The target is a phasin domain-containing protein from the Rhizobium/Agrobacterium group.

Target sequence: MTPSEEFDAAAQEAQEMFSKFPLDDIKQPSAIQEWFDKLKPSLWKADAGVNAARLAILIADSIKVLIATKSLSNDSEKAEFANSIRVLQSHYFLARKKAMEEAASRYTITAQLRAQAGTLNKAYKKVIASTAILNQLGDAIDGLTSLVGALR

Starting minibinder: MTLKEKVVELYELFAEYFAALLEGDYARAVEAFEEIVELIEEILEDLDEEIARAGGEELEFLLILRAEIVVYRKFTHRNRPKVDEMRHR

Folding the sequences together gives this model.
């Protein structure tokens, strides 16, 4: 199995884990960290910028699930989910850092940014056609704001 | 420092900020946050200069990157009161 196929399988597993409601493991930061650590060595040791960018997407999707789950939880559980989100937020930026460091050109960086703007691909396409569509790019970036600013 | 290097440093500072919050190291979190605020302004200034003279794929890259940095700036404005509380213990 190639590293790309292993990553796709892990992404599917992560989506299944976070889509199932509610799981005691999801609100435990140590369980999320353990799962992530198991996934990361098979994908990360290649030092490939593409794999780092894809990892950042997986983490962003996982943060979205945790934000939604936290919004439905009681006050006691909110603190546990906030800590799990902080683990993922820190790892998200480490993946972004590695992807940017490994980029061979500005075109490669642009491709990584396109992959990160996955909430509204339509708005991204309008940016490349016209600079006058900054408001629509702002809507796509507001999706990123919820990912980064998951702390209330 | 190049624009790329500044953006790489910004990502590292954000990772440190969230790790410090997780560990309860509020002094470290405050320090990282203040560096983030300052670096964001440097990056936006550099971006505006490059955008003024860019075209084609370079302009596309710069506009997308600028939009991402604006998201982080909004994050810092939203979270400023919380970080100020960390200082006051």
């Amino acid at each position: 199995m190639t590293p790309s196929e292993e990553f796709d399988a892990a992404a599917q597993e992560a989506q299944e884990m976070f889509s199932k409601f509610p799981l005691d493991d999801i609100k435990q930061p140590s369980a999320i960290q353990e799962w992530f650590d198991k996934l990361k060595p098979s994908l990360w040791k290649a030092d490939a910028g593409v794999n780092a960018a894809r990892l950042a997407i997986l983490i962003a999707d996982s943060i979205k699930v945790l934000i939604a789950t936290k919004s439905l939880s009681n006050d006691s559980e909110k603190a546990e989910f906030a800590n799990s989100i902080r683990v993922l937020q820190s790892h998200y930026f480490l993946a972004r850092k590695k992807a940017m460091e490994e980029a061979a050109s500005r075109y490669t960086i642009t491709a990584q940014l396109r992959a990160q703007a996955g909430t509204l691909n339509k708005a991204y396409k309008k940016v490349i056609a016209s600079t006058a569509i900054l408001n629509q790019l702002g809507d796509a970036i507001d999706g990123l704001t919820s990912l980064v600013g998951a702390l209330r | 420092m190049t624009l790329k290097e500044k953006v790489v440093e910004l990502y590292e500072l954000f990772a440190e900020y969230f790790a410090a919050l997780l560990e309860g190291d509020y002094a470290r979190a405050v320090e990282a946050f203040e560096e983030i605020v300052e670096l964001i302004e440097e990056i936006l200034e550099d971006l505006d200069e490059e955008i003024a003279r860019a075209g084609g794929e370079e302009l596309e890259f710069l506009l997308i990157l600028r939009a991402e940095i604006v998201v982080y700036r909004k994050f810092t404005h939203r979270n400023r009161p919380k970080v100020d509380e960390m200082r006051h213990r």

All structures and effects described here are computational predictions, judged at the binding interface rather than measured.

## Step 1: Positions 68 and 72

What happens when the binder's Glu68 goes to Asp and Tyr72 to Met, both in helix 3? Computed binding goes up. The shorter Asp68 keeps the salt bridge to the target's Arg96, while Met72 gives up the tyrosine's contact with target Phe93. The binder shifts, bringing both new side chains against the target's Phe21. Neither mutation can take the credit alone, and the pair becomes the parent, the design that the next step builds on.

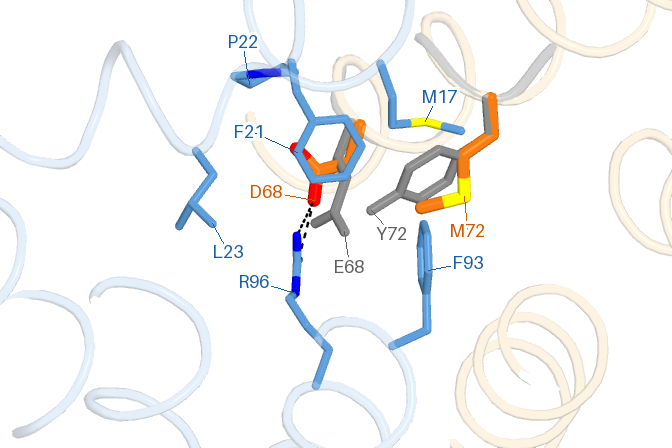
Glu68 to Asp and Tyr72 to Met near target Phe21, Phe93 and Arg96, with old side chains gray (overlaid on the new pose), new ones orange and target residues blue. The close-ups each come from a single predicted structure, whose polar contacts are dashed; the text follows the consensus of the predictions, so the two can differ.

## Step 2: Position 18

How does Phe18 to Glu, in helix 1, fare? The variant is predicted to bind far worse, and has no reliable pose. The parent's ring lies against the target's Met17, Gln89, Ser90 and Phe93, a partly greasy patch that probably suits a charge poorly. Phe18 stays.

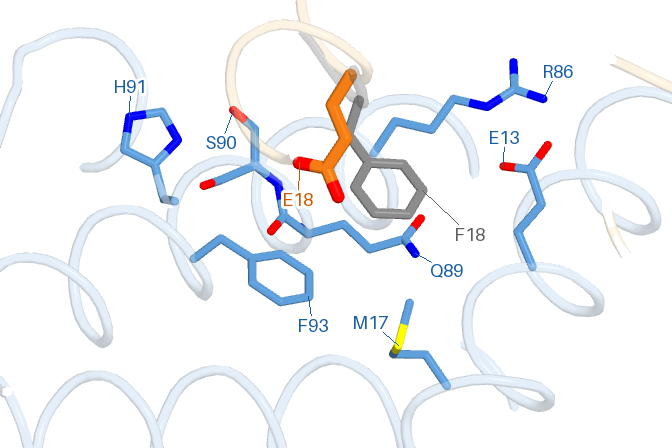
Phe18 to Glu, overlaid on the parent's pose, near target Met17, Gln89, Ser90 and Phe93.

## Step 3: Position 72

What about turning Met72 back to Tyr? Computed binding goes up. Where methionine touches only the target's Phe21, the broader ring also reaches Met17 and Phe93, and the binder's Lys82 gains a salt bridge to target Glu13. This new parent differs from the start only by Asp68, which suggests that the shorter acid is helpful in itself.

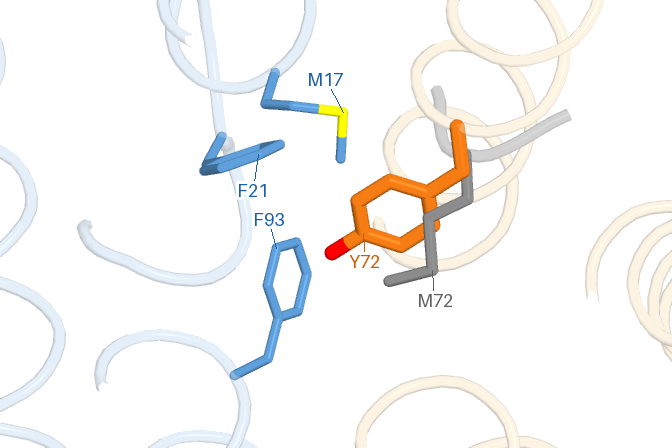
Met72 to Tyr beside target Met17, Phe21 and Phe93.

## Step 4: Positions 11 and 14

What do Tyr11 to Leu and Phe14 to Tyr do together in helix 1? The result is expected to be a much weaker binder. Yet position 11 still meets the target's Phe93, Arg96, Lys97 and Met100, and position 14 still meets Met17 and Phe93. The contacts don't explain the drop, and the parent is kept.

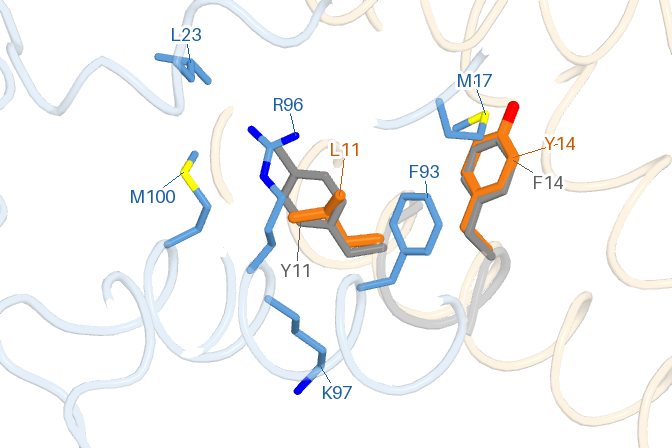
Tyr11 to Leu and Phe14 to Tyr among target Met17, Phe93, Arg96, Lys97 and Met100.

## Step 5: Position 15

What follows from Ala15 to Lys? By the model, the design is far less likely to bind, and its placement becomes uncertain. Ala15 sits against the target's Leu94 and makes a backbone hydrogen bond to Ser90. Such a close approach probably leaves little room for a long, charged side chain, so alanine remains.

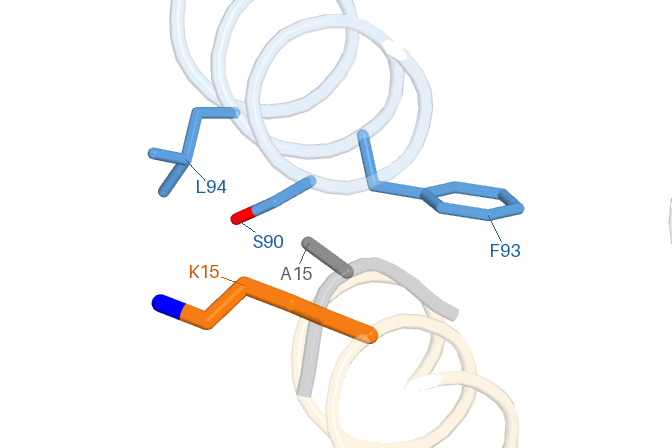
Ala15 to Lys near target Ser90, Phe93 and Leu94.

## Step 6: Position 18

How does Phe18 to Glu behave now that the parent has Tyr72? Computed binding again falls sharply. This time there is a pose to inspect: Glu18 hydrogen bonds to the target's Gln89, but loses Phe93 and lies near the negative Glu13. Lost aromatic packing and charge repulsion plausibly outweigh the new bond, and the mutation is dropped.

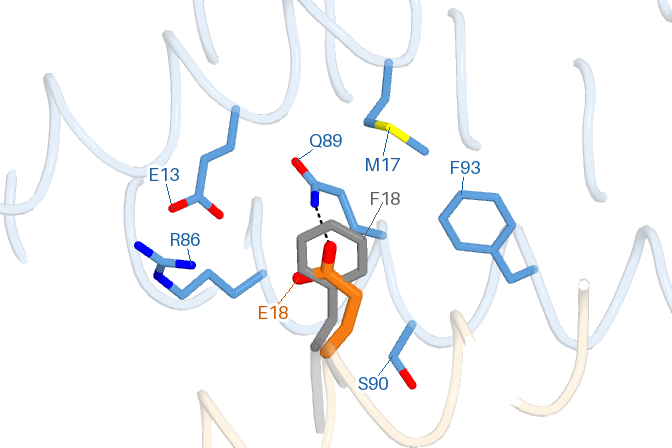
Phe18 to Glu among target Glu13, Gln89, Ser90 and Phe93.

## Step 7: Position 11

What is the effect of Tyr11 to Arg? It is predicted to bind much worse, with no dependable pose. Tyrosine rests among the target's Phe93, Arg96, Lys97 and Met100, so arginine would bring a positive charge to an already positive patch. Since the variant with uncharged leucine also suffers, the ring itself may matter. The parent keeps it.

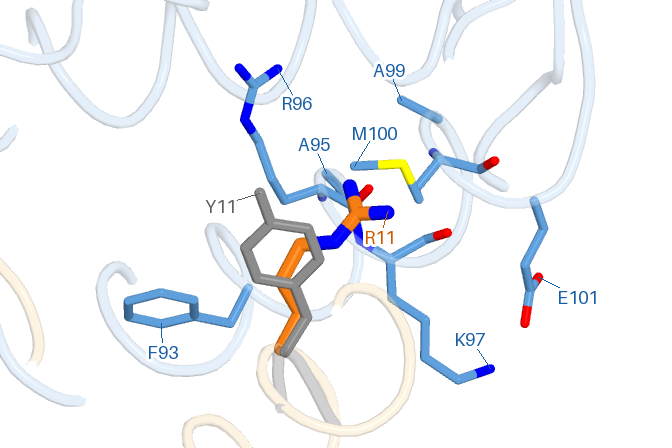
Tyr11 to Arg, overlaid on the parent's pose, near target Phe93, Arg96, Lys97 and Met100.

## Step 8: Positions 12 and 18

What about Glu12 to Tyr with Phe18 to Gln? Computed binding goes down steeply, and the model cannot place the binder with confidence. The pair removes an acid beside the target's Lys97 and the ring against its Phe93. The loss fits a need for a hydrophobic residue at 18, though either mutation could be responsible. Neither is kept.

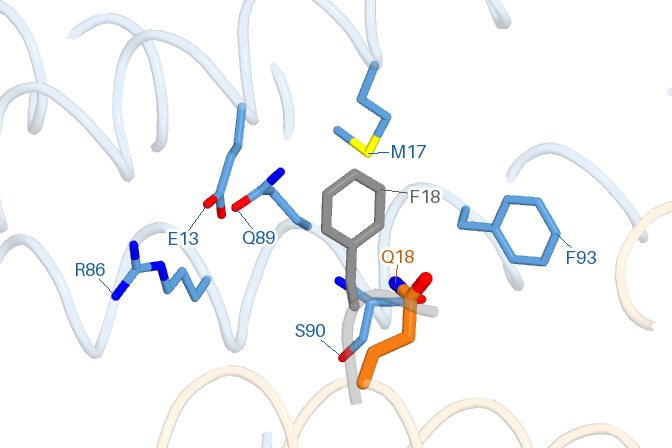
Phe18 to Gln near target Glu13, Gln89, Ser90 and Phe93.

## Step 9: Position 72

Where does Tyr72 to Lys lead? To a design expected to be a weaker binder. Lysine still reaches the target's Met17 and Phe93, but not Phe21. A flexible chain with a charged tip probably covers this hydrophobic surface less well than a ring, and tyrosine stays.

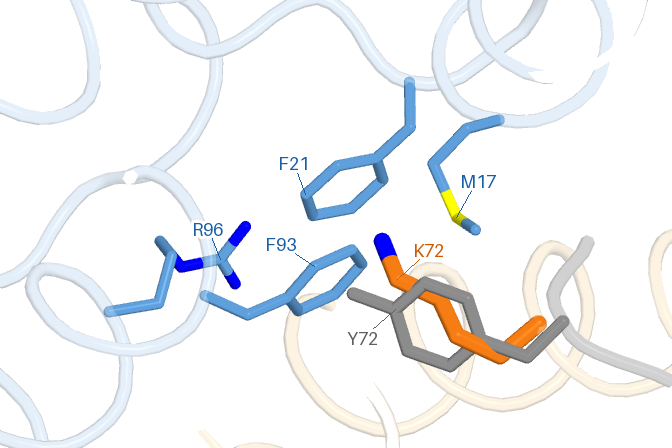
Tyr72 to Lys near target Met17, Phe21, Phe93 and Arg96.

## Step 10: Position 72

And Tyr72 to Ile? This one is predicted to bind far worse. Isoleucine only grazes the target's Met17 and misses both phenylalanines, while the salt bridge from binder Lys82 to target Glu13 disappears. Being hydrophobic is apparently not enough without reach. The parent is unchanged.

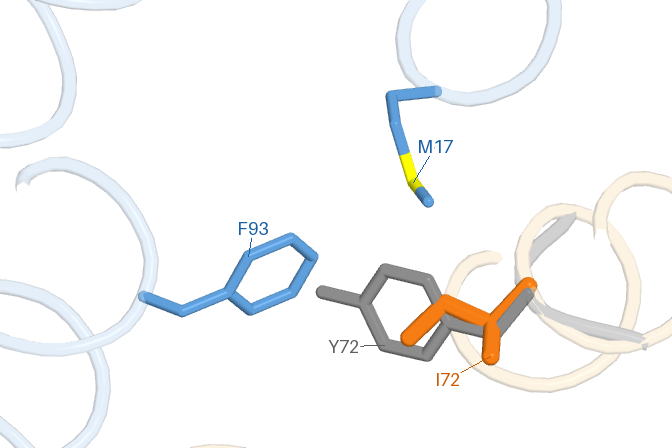
Tyr72 to Ile, with the parent overlaid on the new pose, near target Met17 and Phe93.

## Step 11: Positions 15 and 57

What comes of Ala15 to Val together with Glu57 to Met in helix 3? Computed binding goes down. Val15 keeps the backbone bond to the target's Ser90 and adds contact with Phe93, while position 57 loses a faint touch on target Ser30. The pose shifts, and binder Asn79 loses its hydrogen bond to target Glu16. Extra bulk at 15 may be the cause, but the mutations are not separated, and both are discarded.

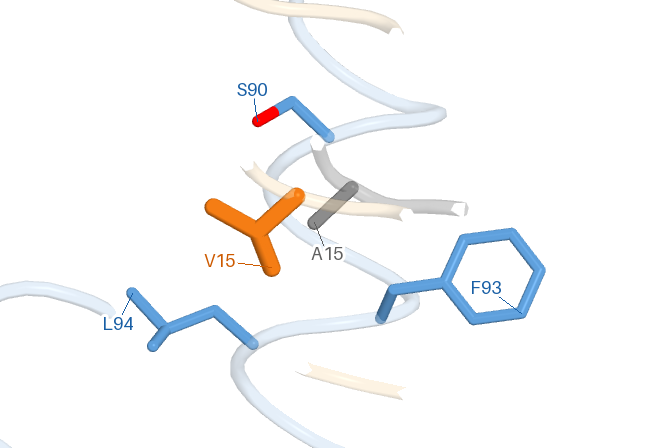
Ala15 to Val beside target Ser90, Phe93 and Leu94.

## Step 12: Position 71

What does Val71 to Thr do in helix 3? Computed binding is about the same. Threonine has a similar shape and touches the target's Met17 just as valine does, so the site seems to tolerate a hydroxyl. The parent keeps valine.

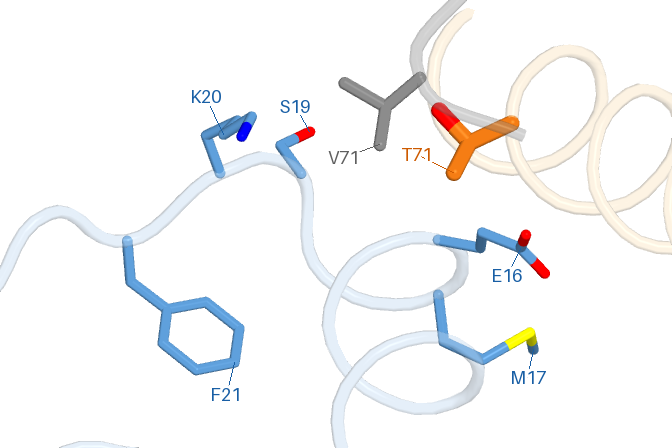
Val71 to Thr near target Glu16, Met17, Lys20 and Phe21.

## Step 13: Position 72

How does Tyr72 to Trp compare? It is predicted to bind about as well as the parent, which is retained. The pose shifts, and the larger ring covers the target's Met17 and Phe93 without Phe21. Lysine has those same partners, so a broad aromatic face seems to matter more than reaching Phe21.

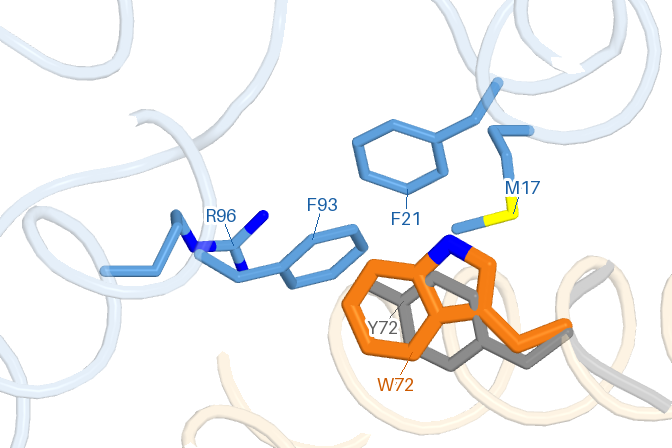
Tyr72 to Trp near target Met17, Phe21, Phe93 and Arg96.

## Step 14: Positions 8 and 78

What happens with Val8 to Trp in helix 1 and Arg78 to Asn in helix 3? The model finds binding much less likely. Trp8 gains a hydrogen bond to the backbone of target Lys97 but loses Met100, and Asn78 lacks the arginine's contact with target Glu16. As the binder shifts, helix 3 also loses contacts with the target's Glu13 and Met17. Added bulk or lost charge could be to blame, and neither mutation is kept.

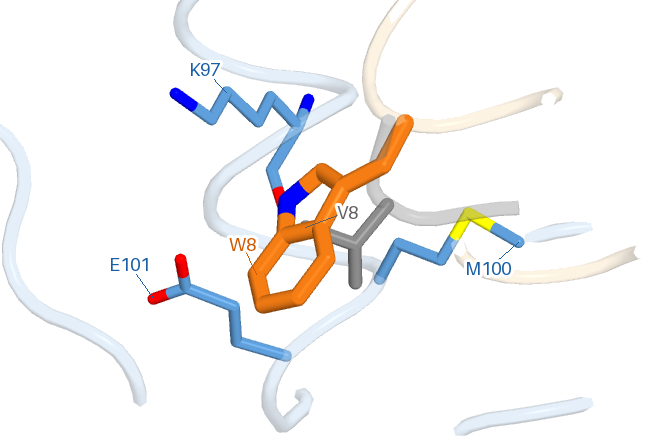
Val8 to Trp beside target Lys97, Met100 and Glu101.

## Step 15: Positions 7 and 58

What about Val7 to His in helix 1 with Glu58 to Phe in helix 3? Computed binding drops a long way, so the parent stands. Before and after, position 7 just brushes the target's Met100, and position 58 has no consistent partner. Binder Val71 loses target Met17, but the contacts offer little to explain so large a fall.

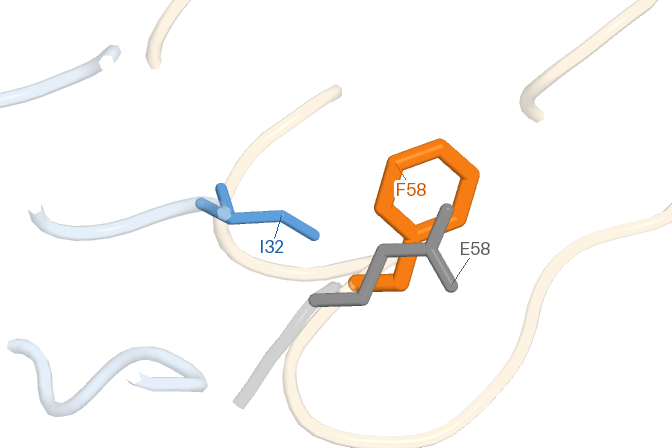
Glu58 to Phe, shown with target Ile32.

## Step 16: Position 22

What does Leu22 to Ala do in helix 1? The design is expected to be a stronger binder. Leucine's packing against the target's Val87 gives way to a backbone hydrogen bond with Asn83, perhaps because the smaller side chain lets the helix approach more closely. Binder Val71 loses target Met17 here too, so that contact appears dispensable. Ala22 is carried forward.

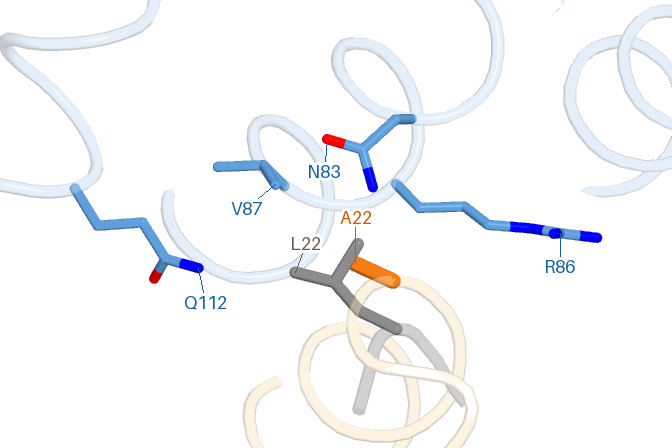
Leu22 to Ala near target Asn83, Arg86 and Val87.

## What this target wants

The best design combines Glu68 to Asp with Leu22 to Ala. It has a confidently modelled interface and is predicted to bind far better than the start.

Final minibinder: MTLKEKVVELYELFAEYFAALAEGDYARAVEAFEEIVELIEEILEDLDEEIARAGGEELEFLLILRADIVVYRKFTHRNRPKVDEMRHR

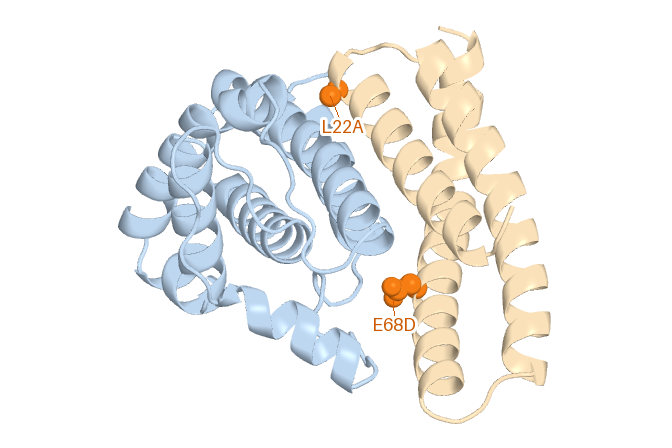
The final complex, with the target pale blue, the binder pale orange, and Asp68 and Ala22 as orange spheres.

The predictions favor aromatic rings around the target's Phe93 and Met17. The binder's Tyr11, Phe14, Phe18 and Tyr72 supply them, with tryptophan a comparable choice at 72. They also favor alanine at 15 and 22, where the binder's backbone hydrogen bonds to target Ser90 and Asn83.

Around this core, the favored design holds Val8 against the target's Met100 and pairs polar side chains across the interface: binder Asp68 with target Arg96, Lys82 with Glu13, and Arg78 and Asn79 with Glu16. Most of these are not tested alone.

The predictions argue against arginine at 11, lysine at 15 or 72, glutamate at 18, and a short, branched residue at 72. Extra bulk at 8 or 15 also looks risky, though tryptophan and valine appear there only alongside other mutations.